Scientist: The target is a tail terminator from an unclassified Caudoviricetes phage, possibly just one domain: MANVGELLDWWTVPGARWGVRNVDFKVELKRDGAASPLLLEGYSEEDIRAFDGGDWQFVILRVVPVDRDLTDLVSAERFLRGVDWGDLPQGRIDREDVTDAQAKDLALDSVRALRNFGVSVETERDSAFSVQSMSAPF

The starting design is an 84-residue minibinder: SEEEQLRRQEEALDYIKAFAEKRRSELKAGGVFDPDAIDEAVERAYYVAEYVFGEGDNTDEEIQDMIAKVENSFALLDRLAARQ

In silico complex, binder last:
Amino acid sequence: MANVGELLDWWTVPGARWGVRNVDFKVELKRDGAASPLLLEGYSEEDIRAFDGGDWQFVILRVVPVDRDLTDLVSAERFLRGVDWGDLPQGRIDREDVTDAQAKDLALDSVRALRNFGVSVETERDSAFSVQSMSAPF
Amino acid sequence: SEEEQLRRQEEALDYIKAFAEKRRSELKAGGVFDPDAIDEAVERAYYVAEYVFGEGDNTDEEIQDMIAKVENSFALLDRLAARQ
């Protein structure tokens, strides 16, 4: 069955990678068949030709906390559609790129949702030290 | 049939929405959590269910799994509220 939400891959990211000390996350990569570079701004003709040739695609990211007590907490799930994935003309976008860009942002927003419901989550972002100033968002 | 499968998905989505609206009222009445956070949790349940049911065909097992996921999510919120 081919659908927009087809699971393509998944991996776990230790929260520590993103400055989250006591929660880990699962990142799922799903097909985004509804997105097209022809319907969006910011894609060159080279990008579109590469897309039509199958070199890259859009994906949906789903990020969820994976701690056992949080397994089914839908309010902490985050999705982002229209994420570039694969061999774009300007460079390949892969797991590492997504993990330290869009997936990180989704996970930190998930932490906000967890805190709204009284889940204790420690982050290094609460520190005055400049670890985050030495990192660039993607 | 395809028509029967679509009907089952529509019925499940209707159930999930009604369930989430009841949970919204109950959680707000409990007074433990910020009402805006409760609203967001309900909207997330709608979004996830609409995403799953609106984006493709689902087996009866997948439909029941989505229903259980939503029910369990709100049950978890009850346990978190009790711990406050």

How does it sit?

Colleague: Structures and binding effects here are all computational predictions, not measurements. The binder's second helix lies along target V74, R78 and F79, while its third covers target L70 to V74. Binder F33, A37, A41 and L77 surround target F117. The best design so far always serves as the parent sequence.

Scientist: Binder A37 rests against target N116 and F117, and binder D57 grazes target M1. What happens to binding with A to I at position 37 and D to F at position 57?

Colleague: It likely falls sharply, and no reliable pose emerges. Isoleucine may crowd F117, but either substitution could be responsible.

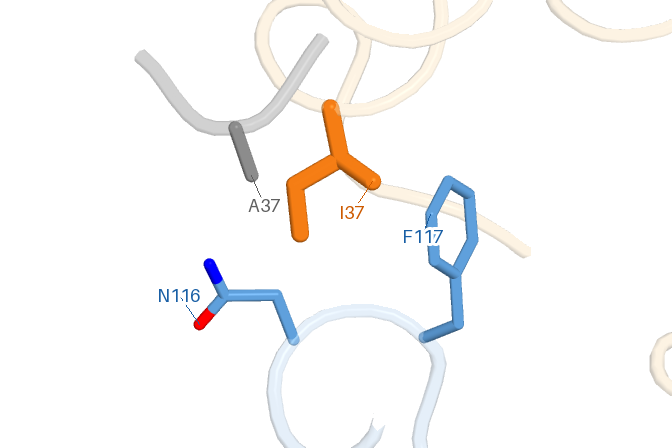
A to I at position 37 near target N116 and F117, with old side chains gray, new ones orange and target residues blue. Each close-up shows one of several predicted models, with close polar atoms joined by dashes; the text follows the consensus of the predictions, so the two can differ.

Scientist: Binder D34 has no stable contact, and L76 meets target L70 and L73. Can I order D to P at position 34 with L to I at position 76 without losing binding?

Colleague: Yes, binding should improve, so this becomes the parent sequence. I76 keeps both leucine contacts, P34 brushes target N116, and binder K69 gains target D72. Proline might stiffen its loop, though neither substitution is isolated.

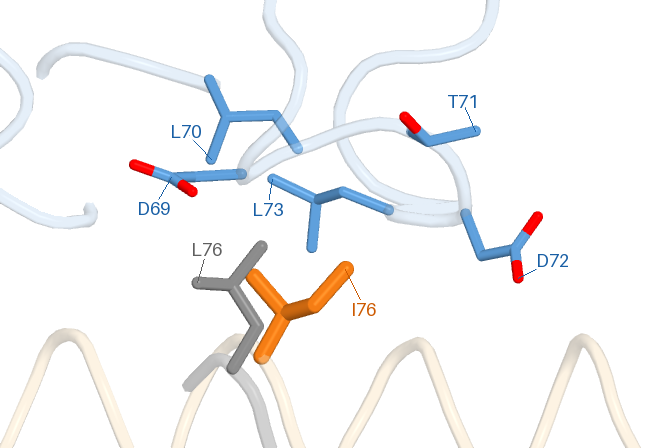
L to I at position 76 beside target D69 to L73.

Scientist: Binder V52 has no regular partner, G56 grazes target N3, and D57 makes a backbone hydrogen bond to N3. After V to A at position 52, G to E at position 56 and D to Q at position 57, how well does it bind?

Colleague: Probably about as well as before, so the parent sequence stays. A52 and E56 skim the target's N-terminus, and Q57 loses the hydrogen bond, which seems dispensable.

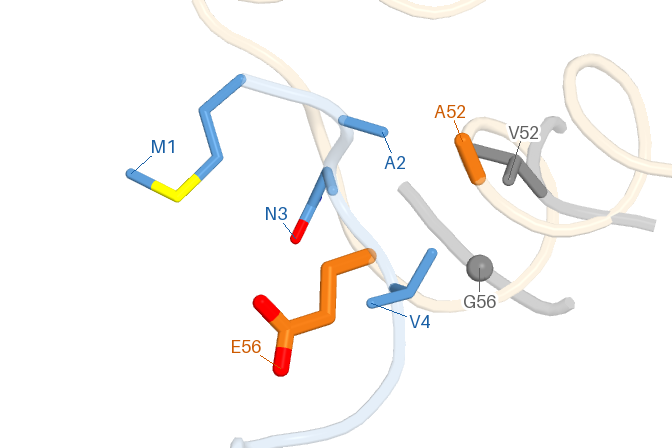
V to A at position 52 and G to E at position 56 near target M1 to V4.

Scientist: Binder R44 lies against target V74 and R78. K69 touches target D72 and V74, sits near R62 and forms a salt bridge with E77. Would R to P at position 44 with K to Q at position 69 leave binding unaffected?

Colleague: No, predicted binding drops steeply. Both new residues make only glancing contacts, and binder S73 and L77 lose target L73. Proline probably disrupts the helix, while glutamine cannot form the salt bridge.

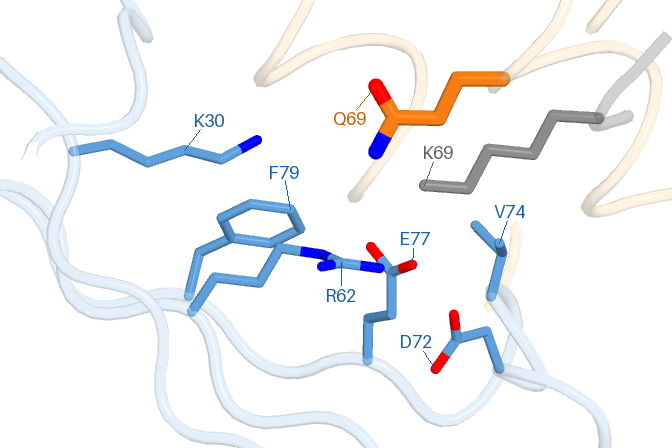
K to Q at position 69 near target R62, D72, V74 and E77.

Scientist: Binder N58 brushes target N3, and E62 has no lasting contact. Would skipping N to S at position 58 with E to Q at position 62 mean missing a better binder?

Colleague: No, it should bind about the same and isn't kept. S58 lets go, Q62 grazes target M1 and N3, and binder E55 leaves target V4. These contacts look peripheral.

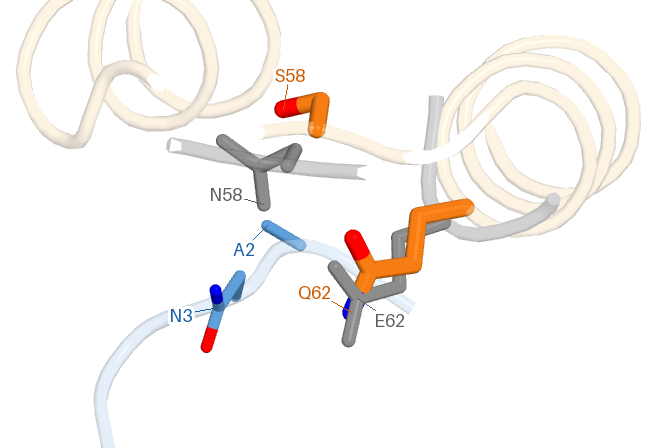
N to S at position 58 and E to Q at position 62 near target A2 and N3.

Scientist: Binder E40 forms salt bridges with target R78 and R112, E62 is free, and L80 touches target V119. What happens with E to L at position 40, E to M at position 62 and L to V at position 80?

Colleague: Binding likely falls a long way, with no dependable pose. Losing the acid beside the arginines is a plausible cause, as is shortening L80.

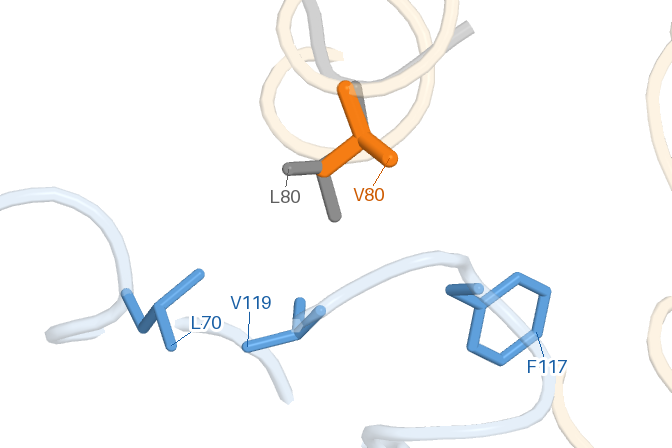
L to V at position 80, overlaid on the earlier pose, near target L70, F117 and V119.

Scientist: With E62 free and K69 paired with target E77, can I safely order E to V at position 62 plus K to Y at position 69?

Colleague: No, binding is expected to drop heavily. V62 just reaches target N3. Y69 touches V74 and hydrogen-bonds to E77, but binder V48 loses V74. Both mutants lacking K69 suggest its charge matters, though each carries another substitution.

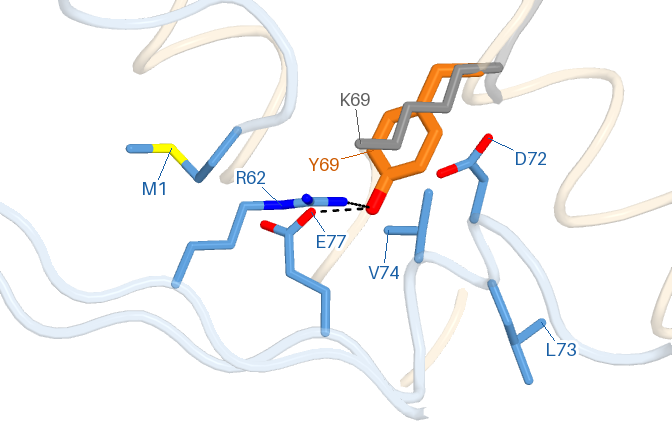
K to Y at position 69 near target D72, V74 and E77.

Scientist: Binder F33 leans on target F117. After F to I at position 33, how well does it bind?

Colleague: Probably far less well, and no convincing pose remains. This lone substitution suggests that F117 needs a broad aromatic partner, which branched isoleucine cannot supply.

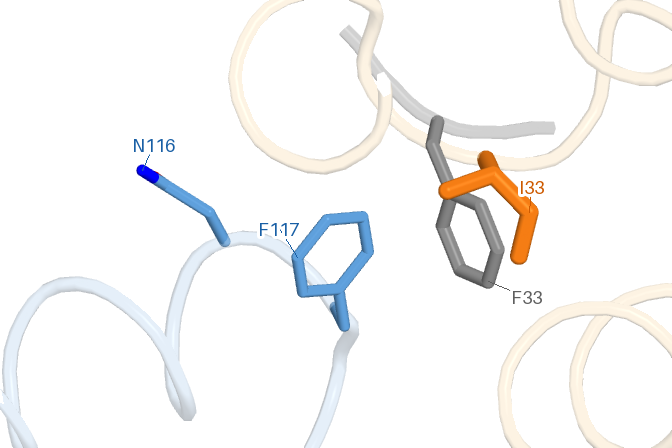
F to I at position 33, overlaid on the earlier pose, near target N116 and F117.

Scientist: Binder A41 also touches F117. Would A to L at position 41 leave binding unaffected?

Colleague: No, predicted binding drops sharply. L41 keeps F117 and adds target V74 and S75, while binder Y47 gains a hydrogen bond to target R81. Despite those gains, the extra bulk may keep the helix from seating properly.

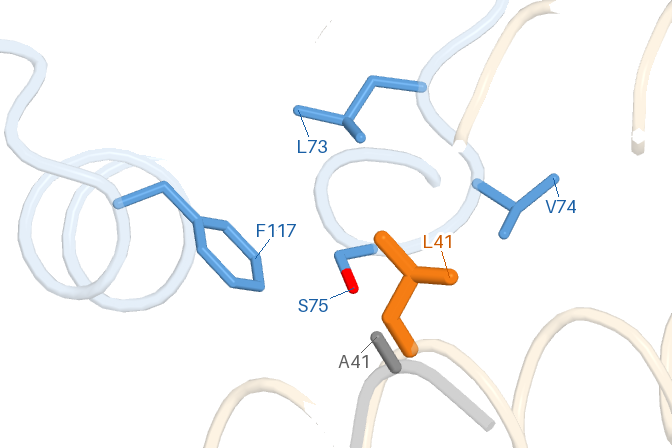
A to L at position 41 among target L73, V74, S75 and F117.

Scientist: Binder F33 meets target F117, E55 touches V4 and pairs with R81, and L80 meets V119. Would I miss a better binder by dropping F to Y at position 33, E to Q at position 55 and L to W at position 80?

Colleague: No, drop that mutant; modelled binding declines greatly. Y33 keeps F117, and Q55 keeps V4 without the salt bridge. W80 spreads across target W18, L70, L73, F117, V119 and F138, while binder I76 loses L70. Tryptophan may displace its neighbour, but the blame could be shared.

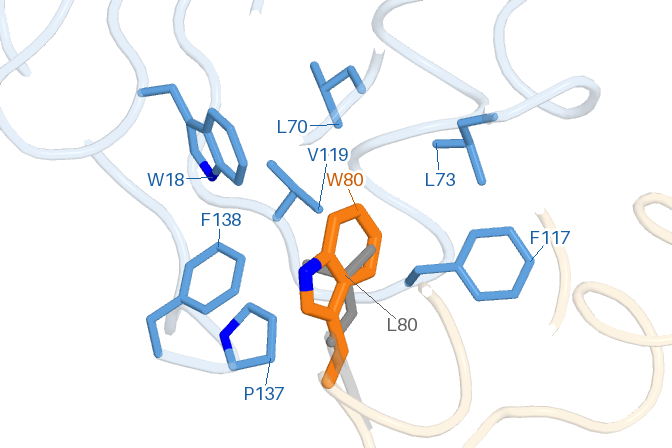
L to W at position 80 among target W18, L70, F117, V119 and F138.

Scientist: Binder V48 sits on target V74 and F79, with E55 and L80 as before. What about V to I at position 48, E to D at position 55 and L to M at position 80?

Colleague: Binding likely goes down. I48 and M80 keep the same partners, but D55 loses V4 and R81, perhaps through shorter reach. Binder Y51 also leaves target I60.

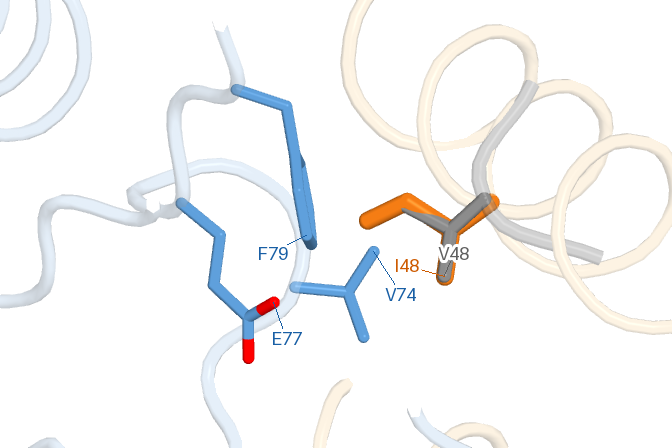
V to I at position 48 near target V74, E77 and F79.

Scientist: Y51 lies against target I60 and R81. Can I order Y to W at position 51 without losing binding?

Colleague: Yes, binding should improve, making this the parent sequence. W51 keeps both and adds target V4 and F79, while binder K69 gains M1. The larger ring probably covers this largely hydrophobic patch more fully.

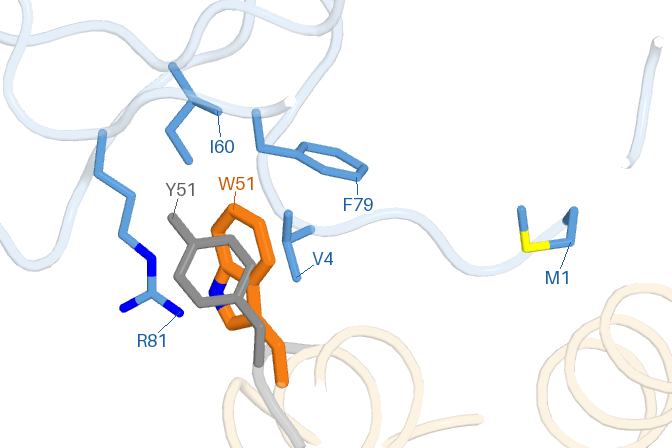
Y to W at position 51 near target V4, I60, F79 and R81.

Scientist: E40 pairs with target R78 and R112, and E55 now only grazes V4. After E to D at positions 40 and 55, how well does it bind?

Colleague: Probably less well. D55 settles against V4, but D40 loses both salt bridges and W51 loses F79. The shorter acid seems to fall short in this pose.

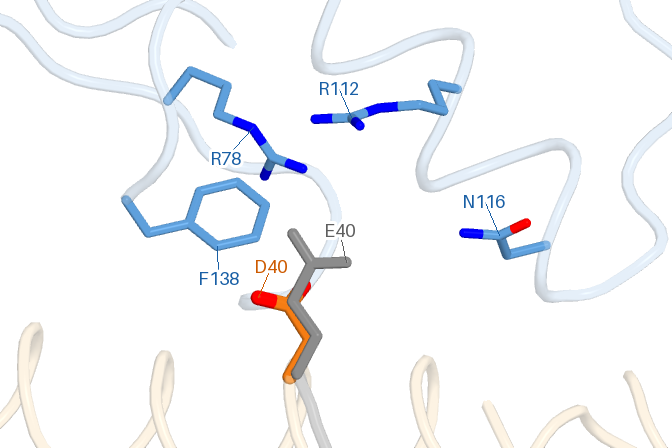
E to D at position 40 near target R78 and R112.

Scientist: Given that light touch on V4, would E to P at position 55 leave binding unaffected?

Colleague: No, it is predicted to drop. P55 has no stable contact, and binder K69 loses target M1. Such small changes explain little; proline may distort the loop.

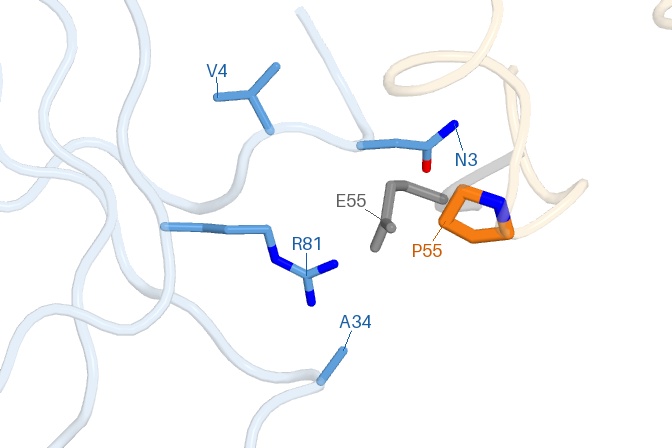
E to P at position 55 near target N3, V4 and R81.

Scientist: E40 has its arginines, binder E43 is free, and W51 covers target V4, I60, F79 and R81. Would I miss a better binder by skipping E to D at position 40, E to Q at position 43 and W to F at position 51?

Colleague: No, binding likely declines. D40 only brushes R78, Q43 stays free, and F51 loses V4 and F79. Either shortened side chain could account for it.

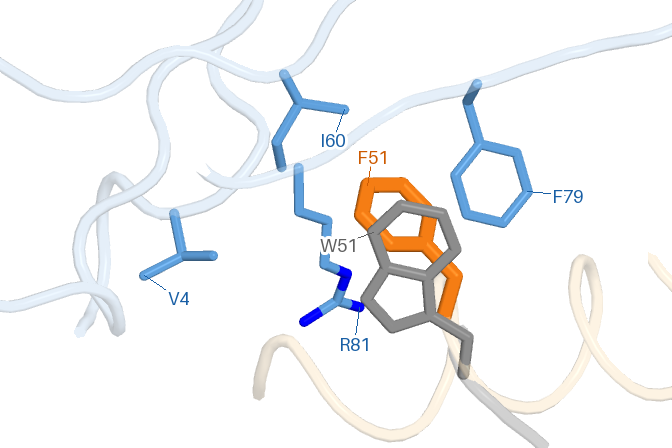
W to F at position 51 near target V4, I60, F79 and R81.

Scientist: Besides E40's salt bridges, binder Y47 now grazes target R81, and V48 skims V74, E77 and F79. What happens with E to D at position 40, Y to D at position 47 and V to S at position 48?

Colleague: Binding likely goes up, and this becomes the parent sequence. D40 pairs with R78, D47 rests on F79, and S48 touches V74 and hydrogen-bonds to E77. W51 leaves V4 and R81 for the strand around target E28. Smaller side chains may allow a shifted pose that suits aspartate at 40, but no substitution earns the credit alone.

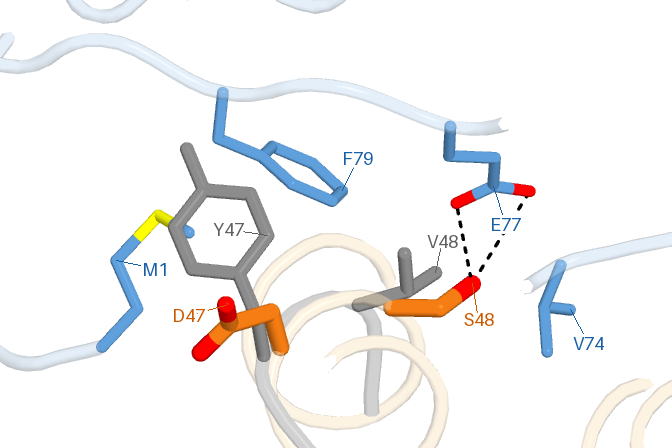
V to S at position 48 and Y to D at position 47 near target V74, E77 and F79, with the old binder overlaid on the new pose.

Scientist: Binder A45 just reaches target V74. Can I safely order A to V at position 45?

Colleague: Yes, binding should hold steady, so the parent sequence stays. V45 and R44 gain V74 as S48 loses it, apparently an even trade.

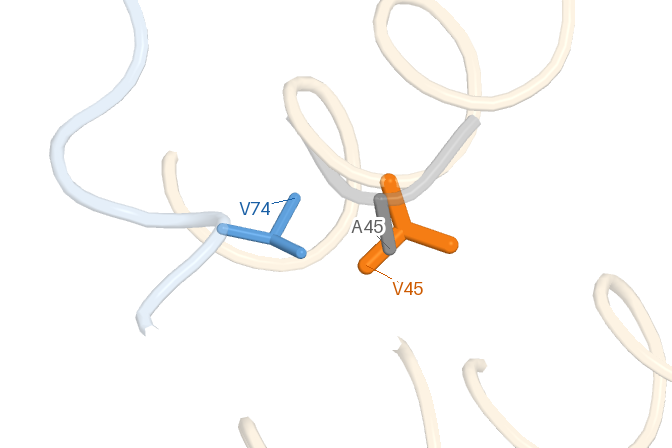
A to V at position 45 beside target V74.

Scientist: A37 touches target N116 and F117. W51 spans target E28 to K30, I60, R62 and F79, with a backbone hydrogen bond to K30. After A to S at position 37 and W to F at position 51, how well does it bind?

Colleague: Probably far less well. S37 keeps its partners, but F51 retreats to I60, F79 and R81, losing the hydrogen bond. The smaller ring is a likely cause, though polar serine beside F117 could contribute.

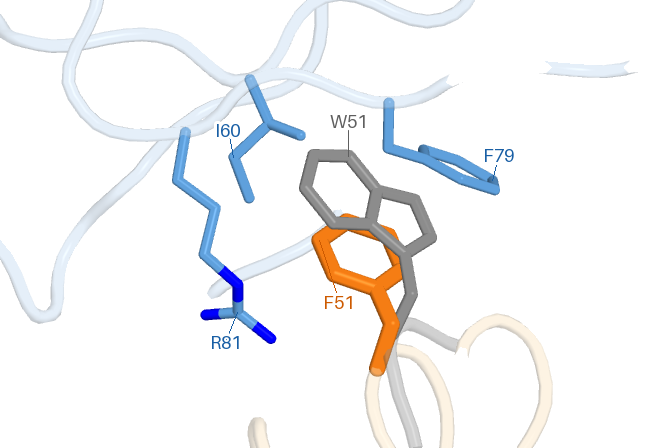
W to F at position 51 near target I60, F79 and R81, with the old binder overlaid on the new pose.

Scientist: Which design comes out best?

Colleague: The one carrying P34, D40, D47, S48, W51 and I76, predicted to bind far better than the start: SEEEQLRRQEEALDYIKAFAEKRRSELKAGGVFPPDAIDDAVERAYDSAEWVFGEGDNTDEEIQDMIAKVENSFAILDRLAARQ

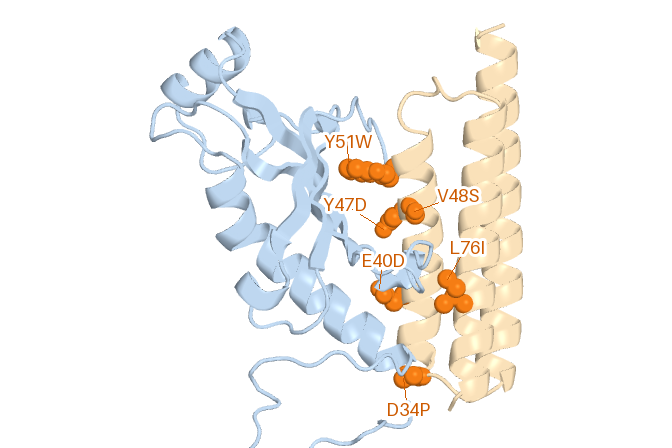
The final complex, with the target pale blue, the binder pale orange and side chains that differ from the start as orange spheres.

Scientist: So what does this target want?

Colleague: Around target F117, the predictions favor phenylalanine at binder position 33 and small alanines at 41 and probably 37. They favor tryptophan at 51, over target I60 and F79, and medium aliphatic side chains at 76, 77 and 80, against target L73 and V119. Binder N72 and S73 hydrogen-bond to the target's D72 to V74 stretch, though neither is varied.

On mixed evidence, they also favor lysine at 69 for target E77 and an acid at 40 for target R78, with aspartate succeeding only alongside D47 and S48. Avoid bulk at 41, isoleucine at 33, and proline at 55 or probably within the second helix. Extra contacts alone don't ensure better predicted binding.